# Reshaping an antibody Fv against a PilZ domain protein

The target was a PilZ domain-containing protein from Massilia, possibly a single domain of it: MTVEQRNSLRRVIKTKALLALDGRGTDSGRTTDVGMDGLGINFPDPVDAGRPGYVRFTVLMEGQPSVVTARVKTQYCIFSQGEFKVGLQFMDLDQSASVVISRYLR

The starting binder was an antibody Fv: VH: QVQLQQSGAELMNPGASVKISCKSTGYSFTSYFIEWVKQRPGHGLEWMGEIIVSSGIVNHNEKFKGKAIFTADASSNTAYMELSSLTSEDSAVYYCARLDLGPFDYLEYWGQGTLVTVSA VL: DVLMTQTPLSLPVSLGDQASISCRSSQTSLNSDVYIDVEWYLQKPGQSPKLLIYKNSNRFSGVPDRVSGSGSGTDFTLKISRVEAEDLGVYYCFQIGVFPFTFGGGTKLEIK

Co-folded model of the target and the binder:
Amino acid sequence: MTVEQRNSLRRVIKTKALLALDGRGTDSGRTTDVGMDGLGINFPDPVDAGRPGYVRFTVLMEGQPSVVTARVKTQYCIFSQGEFKVGLQFMDLDQSASVVISRYLR
Amino acid sequence: QVQLQQSGAELMNPGASVKISCKSTGYSFTSYFIEWVKQRPGHGLEWMGEIIVSSGIVNHNEKFKGKAIFTADASSNTAYMELSSLTSEDSAVYYCARLDLGPFDYLEYWGQGTLVTVSA
Amino acid sequence: DVLMTQTPLSLPVSLGDQASISCRSSQTSLNSDVYIDVEWYLQKPGQSPKLLIYKNSNRFSGVPDRVSGSGSGTDFTLKISRVEAEDLGVYYCFQIGVFPFTFGGGTKLEIK
Repeated sequence: MTVEQRNSLRRVIKTKALLALDGRGTDSGRTTDVGMDGLGINFPDPVDAGRPGYVRFTVLMEGQPSVVTARVKTQYCIFSQGEFKVGLQFMDLDQSASVVISRYLR
Repeated sequence: QVQLQQSGAELMNPGASVKISCKSTGYSFTSYFIEWVKQRPGHGLEWMGEIIVSSGIVNHNEKFKGKAIFTADASSNTAYMELSSLTSEDSAVYYCARLDLGPFDYLEYWGQGTLVTVSA
Repeated sequence: DVLMTQTPLSLPVSLGDQASISCRSSQTSLNSDVYIDVEWYLQKPGQSPKLLIYKNSNRFSGVPDRVSGSGSGTDFTLKISRVEAEDLGVYYCFQIGVFPFTFGGGTKLEIK
């Protein structure tokens, strides 16, 4: 699956993110885009595709920084322009995360 | 088992600075946040901010920006909070607590607290 | 900031009574529809706070069944069905969904 095969609306989001992959630990990065189905993140280091984990990132709407934590799975990792672009699939969004993301996408 | 051990009580003069430590044992310090919480006598709990030891990323309560500086040393599994320009309003117990990244953002592990007393 | 307002501030009880503590989150003018989950902590004299409830209603490991949480949206409640001596102390609600994270003002559960 490639970035072009996304099933939902995406919006640019540039905020700090923390990704904690099962069995690997934690990396910090910057988000690129978000939709109801997933999140793009730039990292300095590569990650394996197909690995589950958790992501935490901030959604800033009208000056209020809402915190989203979600269960994710890595879908792809592409080296581009000196960093790794990682696609994350949301595996399970709780109600608070769903509301925040859907509001951001409006 | 995860344990957070804080540095001991401090008696400080107004205008001085103090640095409080929070040492984590029982886990890799690279996977979670250290949260700092203030409790003044007769007042409740107040979140001051957090730090990720592995990256040095800080999220702070803007109320404490310029008052508190969060740092960490991953090699010693220790987080620090430095308070500057101390006044009597800084007299409080300061807690560190651990926030694990996961589906549940809760504070399971707390340090024992560090009492800071600023004279008159 | 999201203000967490607890009531009552002091709750005198007899052992065996039911206790009920309320926590209400403010709505900001910027994000009135944001869902906030609440946690509950108990602090006994001279001790660090201890987690009781997370995500409104889930009991943390080792928390007895007589302690329960409920609510959603802006209104949240902690209930103790039969107060025991070990339940005495100060209860705090806490939100961790919006920066800055904020505690309620506390409710002291004490013997009358």

The site spanned a strand surface, a helix and nearby loops of the target. VH covered the strand residues L18, A20, Y54 and R56, with VH E50 forming a salt bridge to R56. VL made backbone hydrogen bonds to the target's P65 and V67, and reached D94 and the helix from Q95 to R103.

All structures and binding outcomes here are predictions, with no measured affinities behind them. Residues are numbered sequentially along each chain, not by an antibody scheme. Binder residues carry a VH or VL label, and unlabelled residues belong to the target.

## Trial 1: VH position 55

The first change was S to K at position 55 of VH, in CDR-H2, where the serine only grazed the target's S28. Binding after this change was predicted to be stronger, and the variant became the best design so far.

The lysine lay against T26 and hydrogen-bonded to its backbone, although VH I52 lost contact with L18. The longer side chain probably helped by reaching a loop that serine could not.

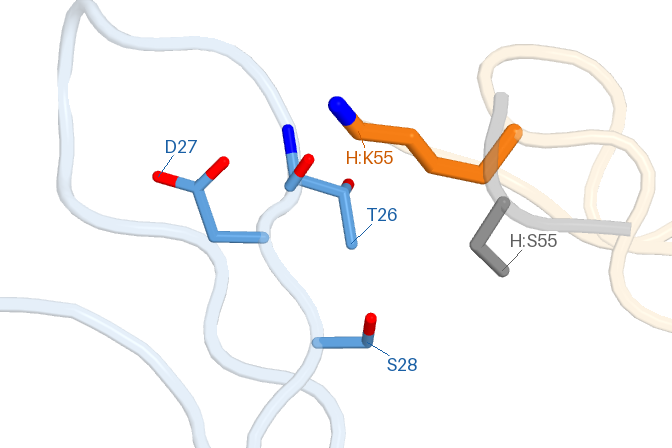
S to K at VH position 55 near T26, D27 and S28, with the old side chain in gray, the new one in orange and target residues in blue. Only one of the repeated predictions is pictured each time, with dashes for its possible hydrogen bonds; the description keeps to bonds found in a majority of the models.

## Trial 2: VH position 105

Next came D to R at position 105 of VH, in CDR-H3, where the aspartate hydrogen-bonded to T69. Per the model, this change probably left recognition of the target intact, and it was not kept.

The arginine rested against T69 without the hydrogen bond. Reversing the charge made little difference, which suggests that this position did not need an acid.

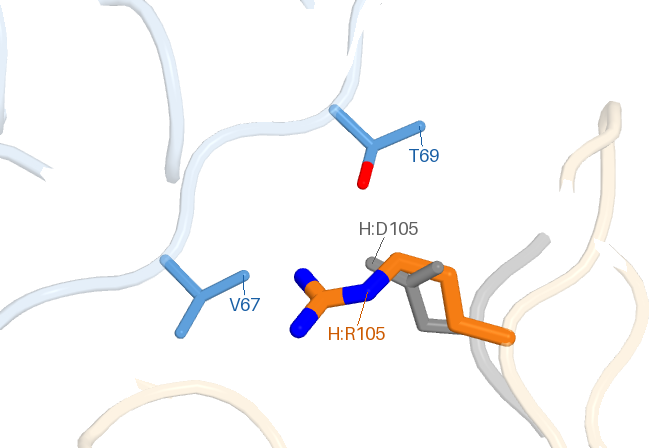
D to R at VH position 105, with the target's V67 and T69.

## Trial 3: VL positions 33 and 99

This trial paired D to N at position 33 of VL with F to L at position 99. VL D33, in CDR-L1, had formed a salt bridge with R103 at the start but had no stable contact in the best design so far. VL F99, in CDR-L3, lay against P65 and V67 and made a backbone hydrogen bond to P65. Predicted binding after these changes deteriorated sharply, and both were dropped.

The leucine kept the same partners, and the asparagine only brushed R103. Across the interface, VH K55 stopped packing against T26 while VH I52 regained L18. These shifts did not clearly explain so large a loss.

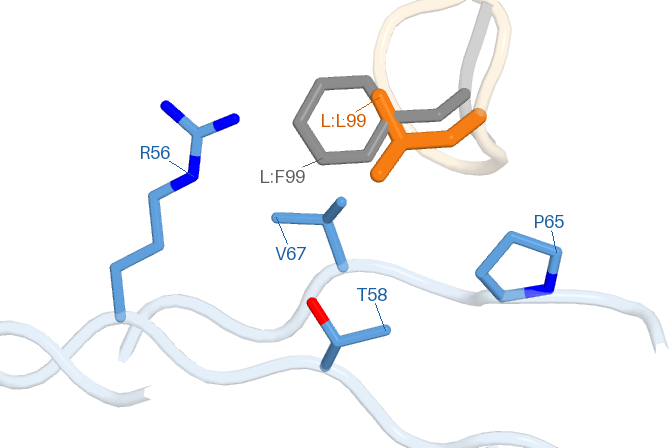
F to L at VL position 99, with the target's R56, T58, P65 and V67.

## Trial 4: VL position 33

Here D to N at position 33 of VL was made alone, again replacing an aspartate with no lasting contact. Binding was predicted to be weaker, so the change was discarded.

The asparagine settled against R103, and VH K55 again lost its packing with T26. The local contacts offered no clear cause. Since this loss was smaller than in trial 3, the leucine at VL position 99 had probably added to the damage there, perhaps by covering P65 and V67 less fully than an aromatic ring.

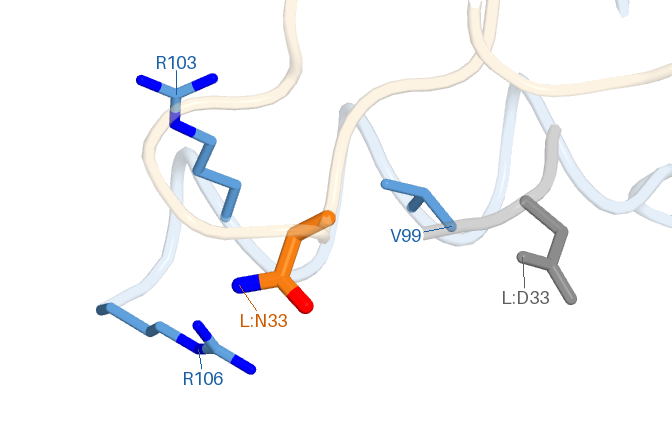
D to N at VL position 33 near V99, R103 and R106, with the old binder laid onto the new pose.

## Trial 5: VH position 31

The change was S to N at position 31 of VH, in CDR-H1, where the serine hydrogen-bonded to T26. Per the model, it probably impaired recognition of the target, and the serine stayed.

The asparagine touched A20 and hydrogen-bonded to both T26 and its backbone. VH I52 and VL V98 gained contacts too, but VH K55 lost its own bond to the T26 backbone. The larger residue may have competed with the lysine for the same loop.

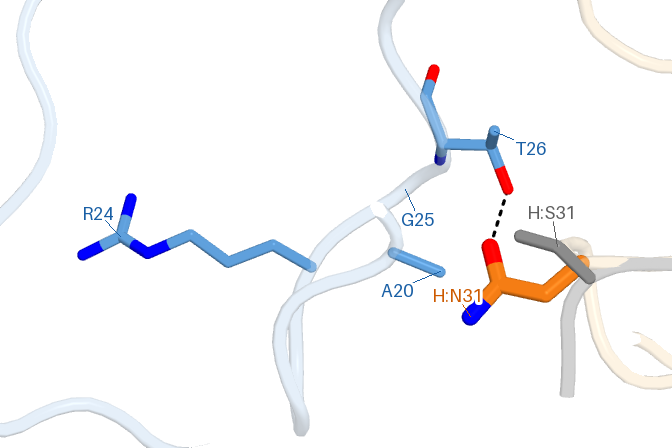
S to N at VH position 31, with the target's A20, R24, G25 and T26.

## Trial 6: VH position 102, VL positions 33 and 96

This trial combined G to T at position 102 of VH, D to N at position 33 of VL and I to S at position 96 of VL. The glycine, in CDR-H3, lightly touched Y54 and T69, while neither VL residue held a regular contact. Modelled binding deteriorated greatly, and none of the changes was kept.

The complex could not be placed reliably, so there were no new contacts to read. The asparagine was already unfavorable alone. A branched threonine might also have strained a loop built around glycine, but its share could not be separated.

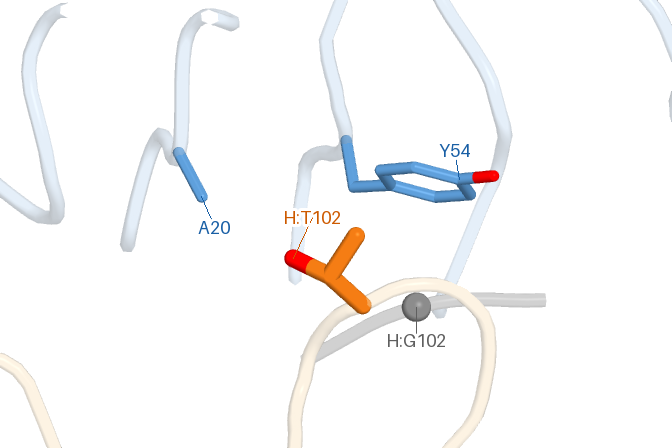
G to T at VH position 102, with the target's A20 and Y54.

## Trial 7: VH position 102 and VL position 37

G to W at position 102 of VH came with D to L at position 37 of VL. The glycine skimmed Y54 and T69. The aspartate, in CDR-L1, hydrogen-bonded to S96 and sat near the similarly charged D94. Binding after this pair was predicted to be far weaker, and both were set aside.

Again, no trustworthy pose emerged. Tryptophan may have been too bulky beside Y54, and leucine could not have kept the hydrogen bond to S96. Either could have contributed.

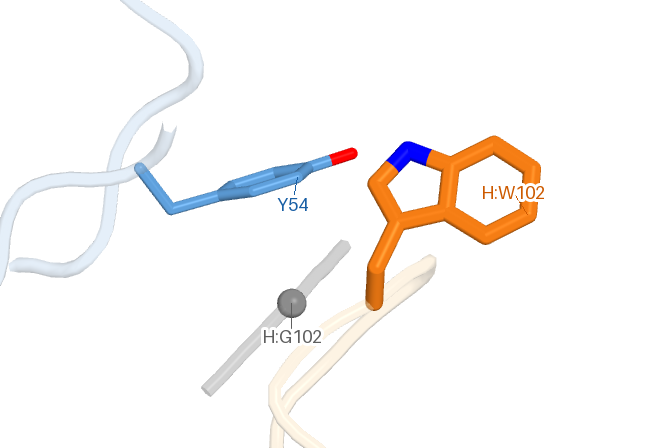
G to W at VH position 102 near Y54, with the variant laid onto the earlier design's pose.

## Trial 8: VH position 101 and VL position 30

The changes were L to F at position 101 of VH and L to Y at position 30 of VL. The VH leucine, in CDR-H3, lay against A20 and Y54, while the VL leucine, in CDR-L1, just reached R103. Per the model, the pair probably enhanced recognition of the target, and this became the best design so far.

The phenylalanine spread across L18, A20, Y54, V55 and R56, and VH I52 returned to L18. The tyrosine found no consistent partner. A broad ring suits such a patch of strand, making the phenylalanine the likelier contributor, though it was not tested alone.

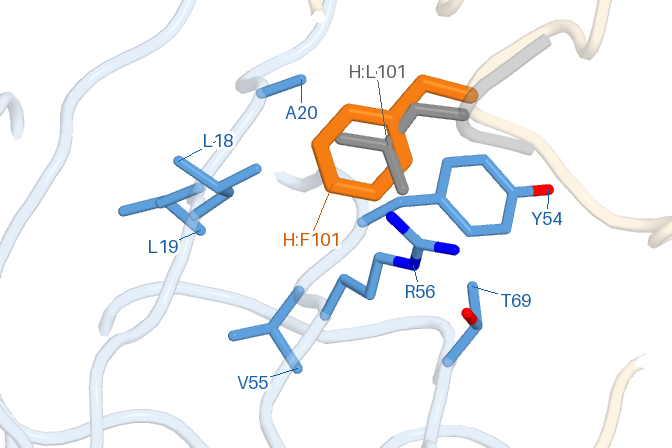
L to F at VH position 101, with target residues including L18, A20, Y54, V55 and R56.

## Trial 9: VH positions 52 and 105, VL position 97

This trial joined I to L at position 52 of VH, D to R at position 105 of VH and G to N at position 97 of VL. The isoleucine contacted L18 and T26, and the aspartate now only grazed T69. The glycine, in CDR-L3, made a backbone hydrogen bond to V67. Predicted binding improved, and all three changes went into the best design so far.

The leucine kept the same partners. The arginine leaned on V67, despite lying near the positive R56. The asparagine preserved the backbone bond and added a hydrogen bond to S96, linking strand and helix. Elsewhere, VL V34 met Q64, and VL D33 came close to the similarly charged E62. The bond to S96 was a plausible source of the gain, but no variant isolated it.

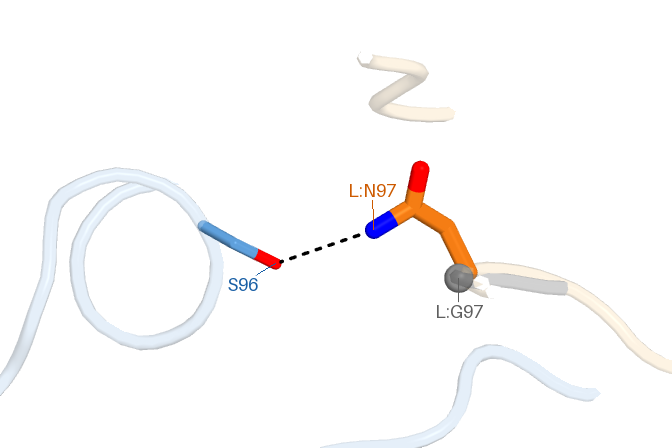
G to N at VL position 97, with the target's S96.

## Trial 10: VH position 102, VL positions 37 and 98

G to L at position 102 of VH was combined with D to T at position 37 and V to S at position 98 of VL. The glycine was at the edge of Y54 and T69, the aspartate lightly touched S96, and the valine lay against Q64 and P65. Binding was predicted to be weaker, and the changes were dropped.

The leucine met Y54, the serine hydrogen-bonded to Q64 and the P65 backbone, and the threonine had no firm contact. CDR-H3 gained contacts with T69 and A70. However, the VL K55 salt bridge to D94 and the VL N97 bond to S96 both disappeared. The binder may have traded its hold near the helix for less useful contacts on the strands.

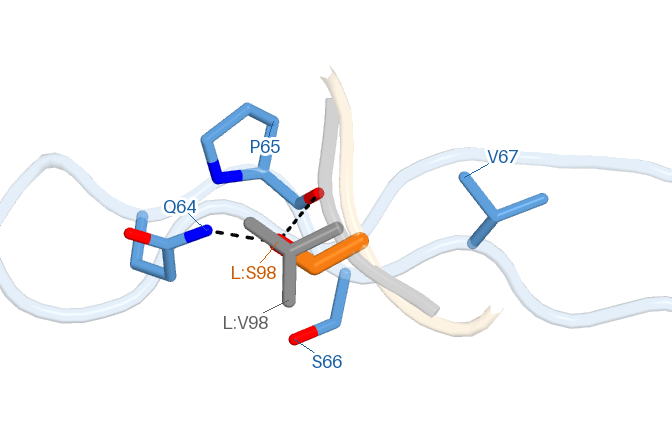
V to S at VL position 98, with the target's Q64, P65, S66 and V67.

## Trial 11: VL positions 30 and 55

The changes were Y to H at position 30 and K to R at position 55, both in VL. The tyrosine brushed E62, and the lysine, in CDR-L2, formed the salt bridge with D94. Per the model, they probably left recognition intact, and neither was kept.

The arginine maintained the salt bridge, while the histidine made no lasting contact. Either positive side chain seemed able to serve D94.

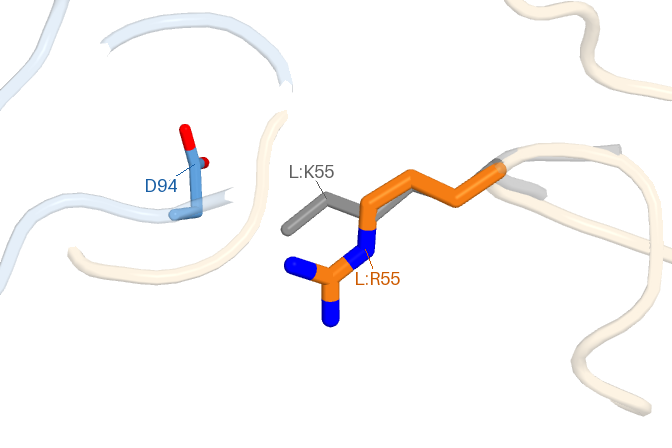
K to R at VL position 55, with the target's D94.

## Trial 12: VH position 101, VL positions 30 and 33

F to L at position 101 of VH came with Y to Q at position 30 and D to K at position 33 of VL. The phenylalanine covered the strand patch around A20 and Y54, and the tyrosine grazed E62. The aspartate sat near E62 and made a backbone hydrogen bond with R103. Modelled binding remained comparable, so the best design so far stood.

The leucine reached only A20 and R56, and the glutamine still skimmed E62. The lysine lay against M61 and formed a salt bridge with E62, while VL S32 took over the bond to R103. VH L52 lost T26, and VL V98 lost P65. The new charge pair may have offset the reduced packing.

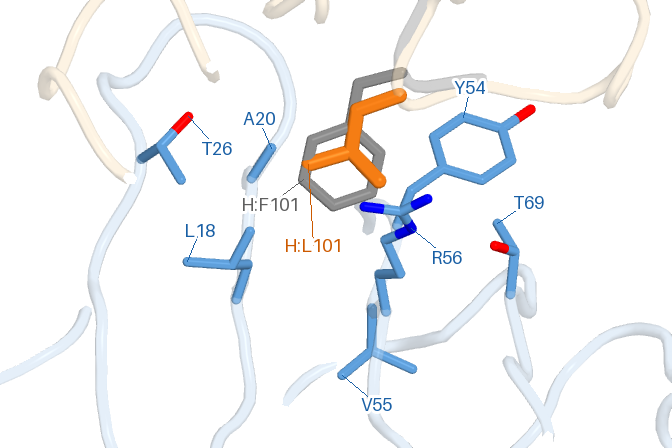
F to L at VH position 101, with target residues including L18, A20, Y54 and R56.

## Trial 13: VL position 32

The change was S to L at position 32 of VL, in CDR-L1, where the serine made slight contact with E62. Binding was predicted to be about the same, and the change was not kept.

The leucine touched E62 just as lightly, though VL D33 gained packing against R103. This position was probably too peripheral for added bulk to matter.

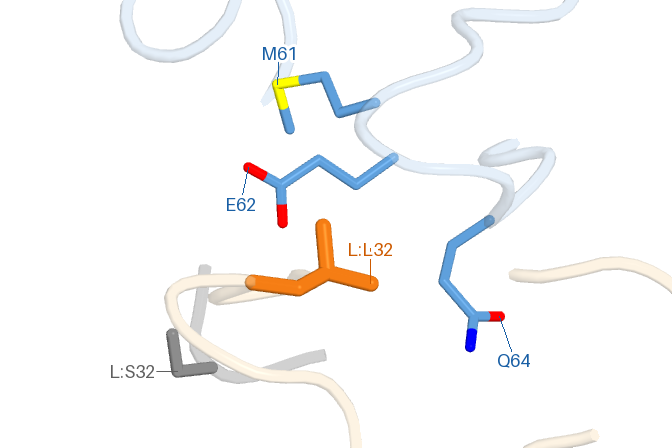
S to L at VL position 32, with the target's M61, E62 and Q64.

## Trial 14: VH position 31

S to A at position 31 of VH removed the hydroxyl of a serine that hydrogen-bonded to T26. Per the model, this probably left recognition of the target intact, and the serine was retained.

The alanine only brushed T26. Together with trial 5, this suggested that small size mattered more here than hydrogen bonding.

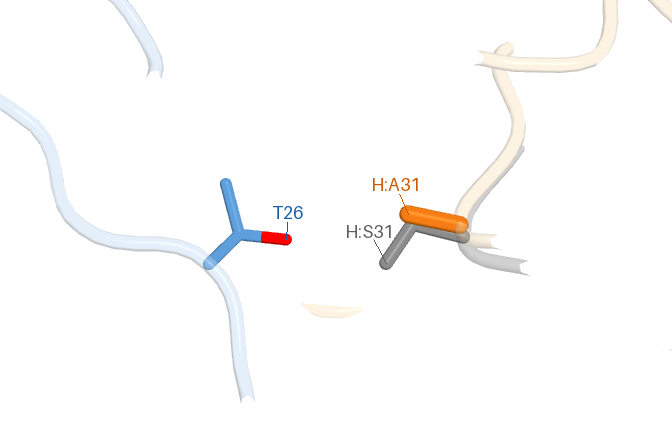
S to A at VH position 31, with the target's T26.

## Trial 15: VL position 30

The change was Y to P at position 30 of VL, where the tyrosine lay at the fringe of E62. Predicted binding remained comparable, and the proline was not carried forward.

It made no regular contact, although VL D33 settled against R103 and VL V34 against E62. This tolerance suggested that the tyrosine had contributed little in trial 8.

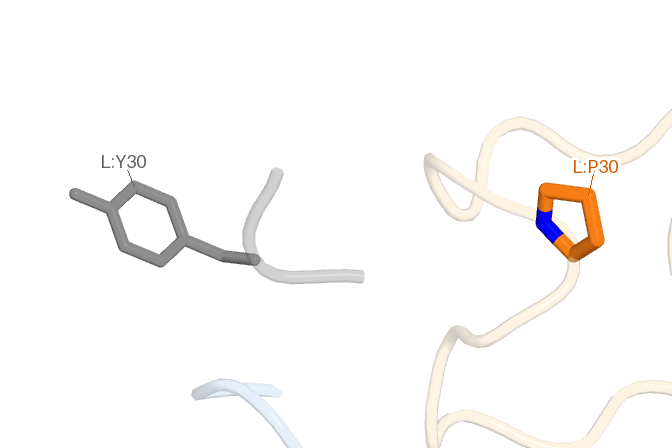
Y to P at VL position 30, with the old binder laid onto the new pose and no target residue close enough to draw.

## The resulting design

The best design overall came from trial 9: VH: QVQLQQSGAELMNPGASVKISCKSTGYSFTSYFIEWVKQRPGHGLEWMGEILVSKGIVNHNEKFKGKAIFTADASSNTAYMELSSLTSEDSAVYYCARLDFGPFRYLEYWGQGTLVTVSA VL: DVLMTQTPLSLPVSLGDQASISCRSSQTSYNSDVYIDVEWYLQKPGQSPKLLIYKNSNRFSGVPDRVSGSGSGTDFTLKISRVEAEDLGVYYCFQINVFPFTFGGGTKLEIK

It carried VH K55, L52, F101 and R105, along with VL Y30 and N97. Its binding was predicted to be far stronger than that of the starting Fv, with a confidently modelled interface.

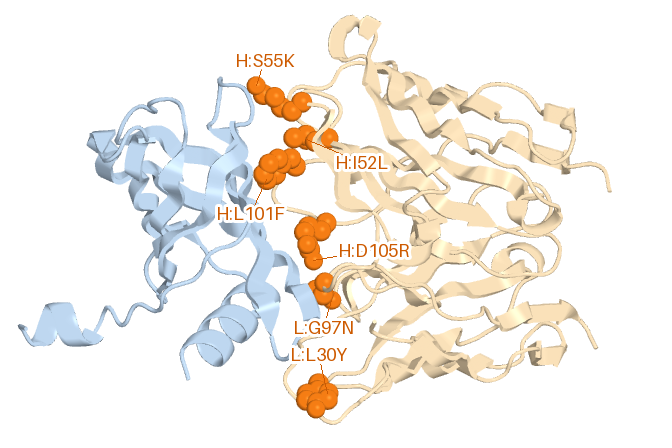
The whole final complex, with the target in pale blue, the binder in pale orange and the side chains that differ from the start as orange spheres.

## What this target wants from a binder

On the strands, the predictions favored broad nonpolar cover. VH F101 spanned the patch from L18 and A20 to Y54 and R56, supported by VH F33, L52 and P103, while VH E50 paired with R56. VL F99 and F101 covered V67, and the backbones of VL positions 97 and 99 bonded to V67 and P65.

Around the helix, the favored design had VL Y35 against Q95, S96 and V99, VL N97 bonded to S96, and a positive residue at VL position 55 facing D94. Near T26, the predictions favored a small residue at VH position 31 and lysine at VH position 55, although the lysine's contact did not persist in the final model. VL positions 30 and 32 and VH position 105 were tolerant.

The predictions argued against asparagine at VH position 31 or VL position 33, and probably against leucine at VL position 99. Every variant that replaced VH G102 or VL D37 also fared worse, always alongside other changes, so keeping both is the cautious choice.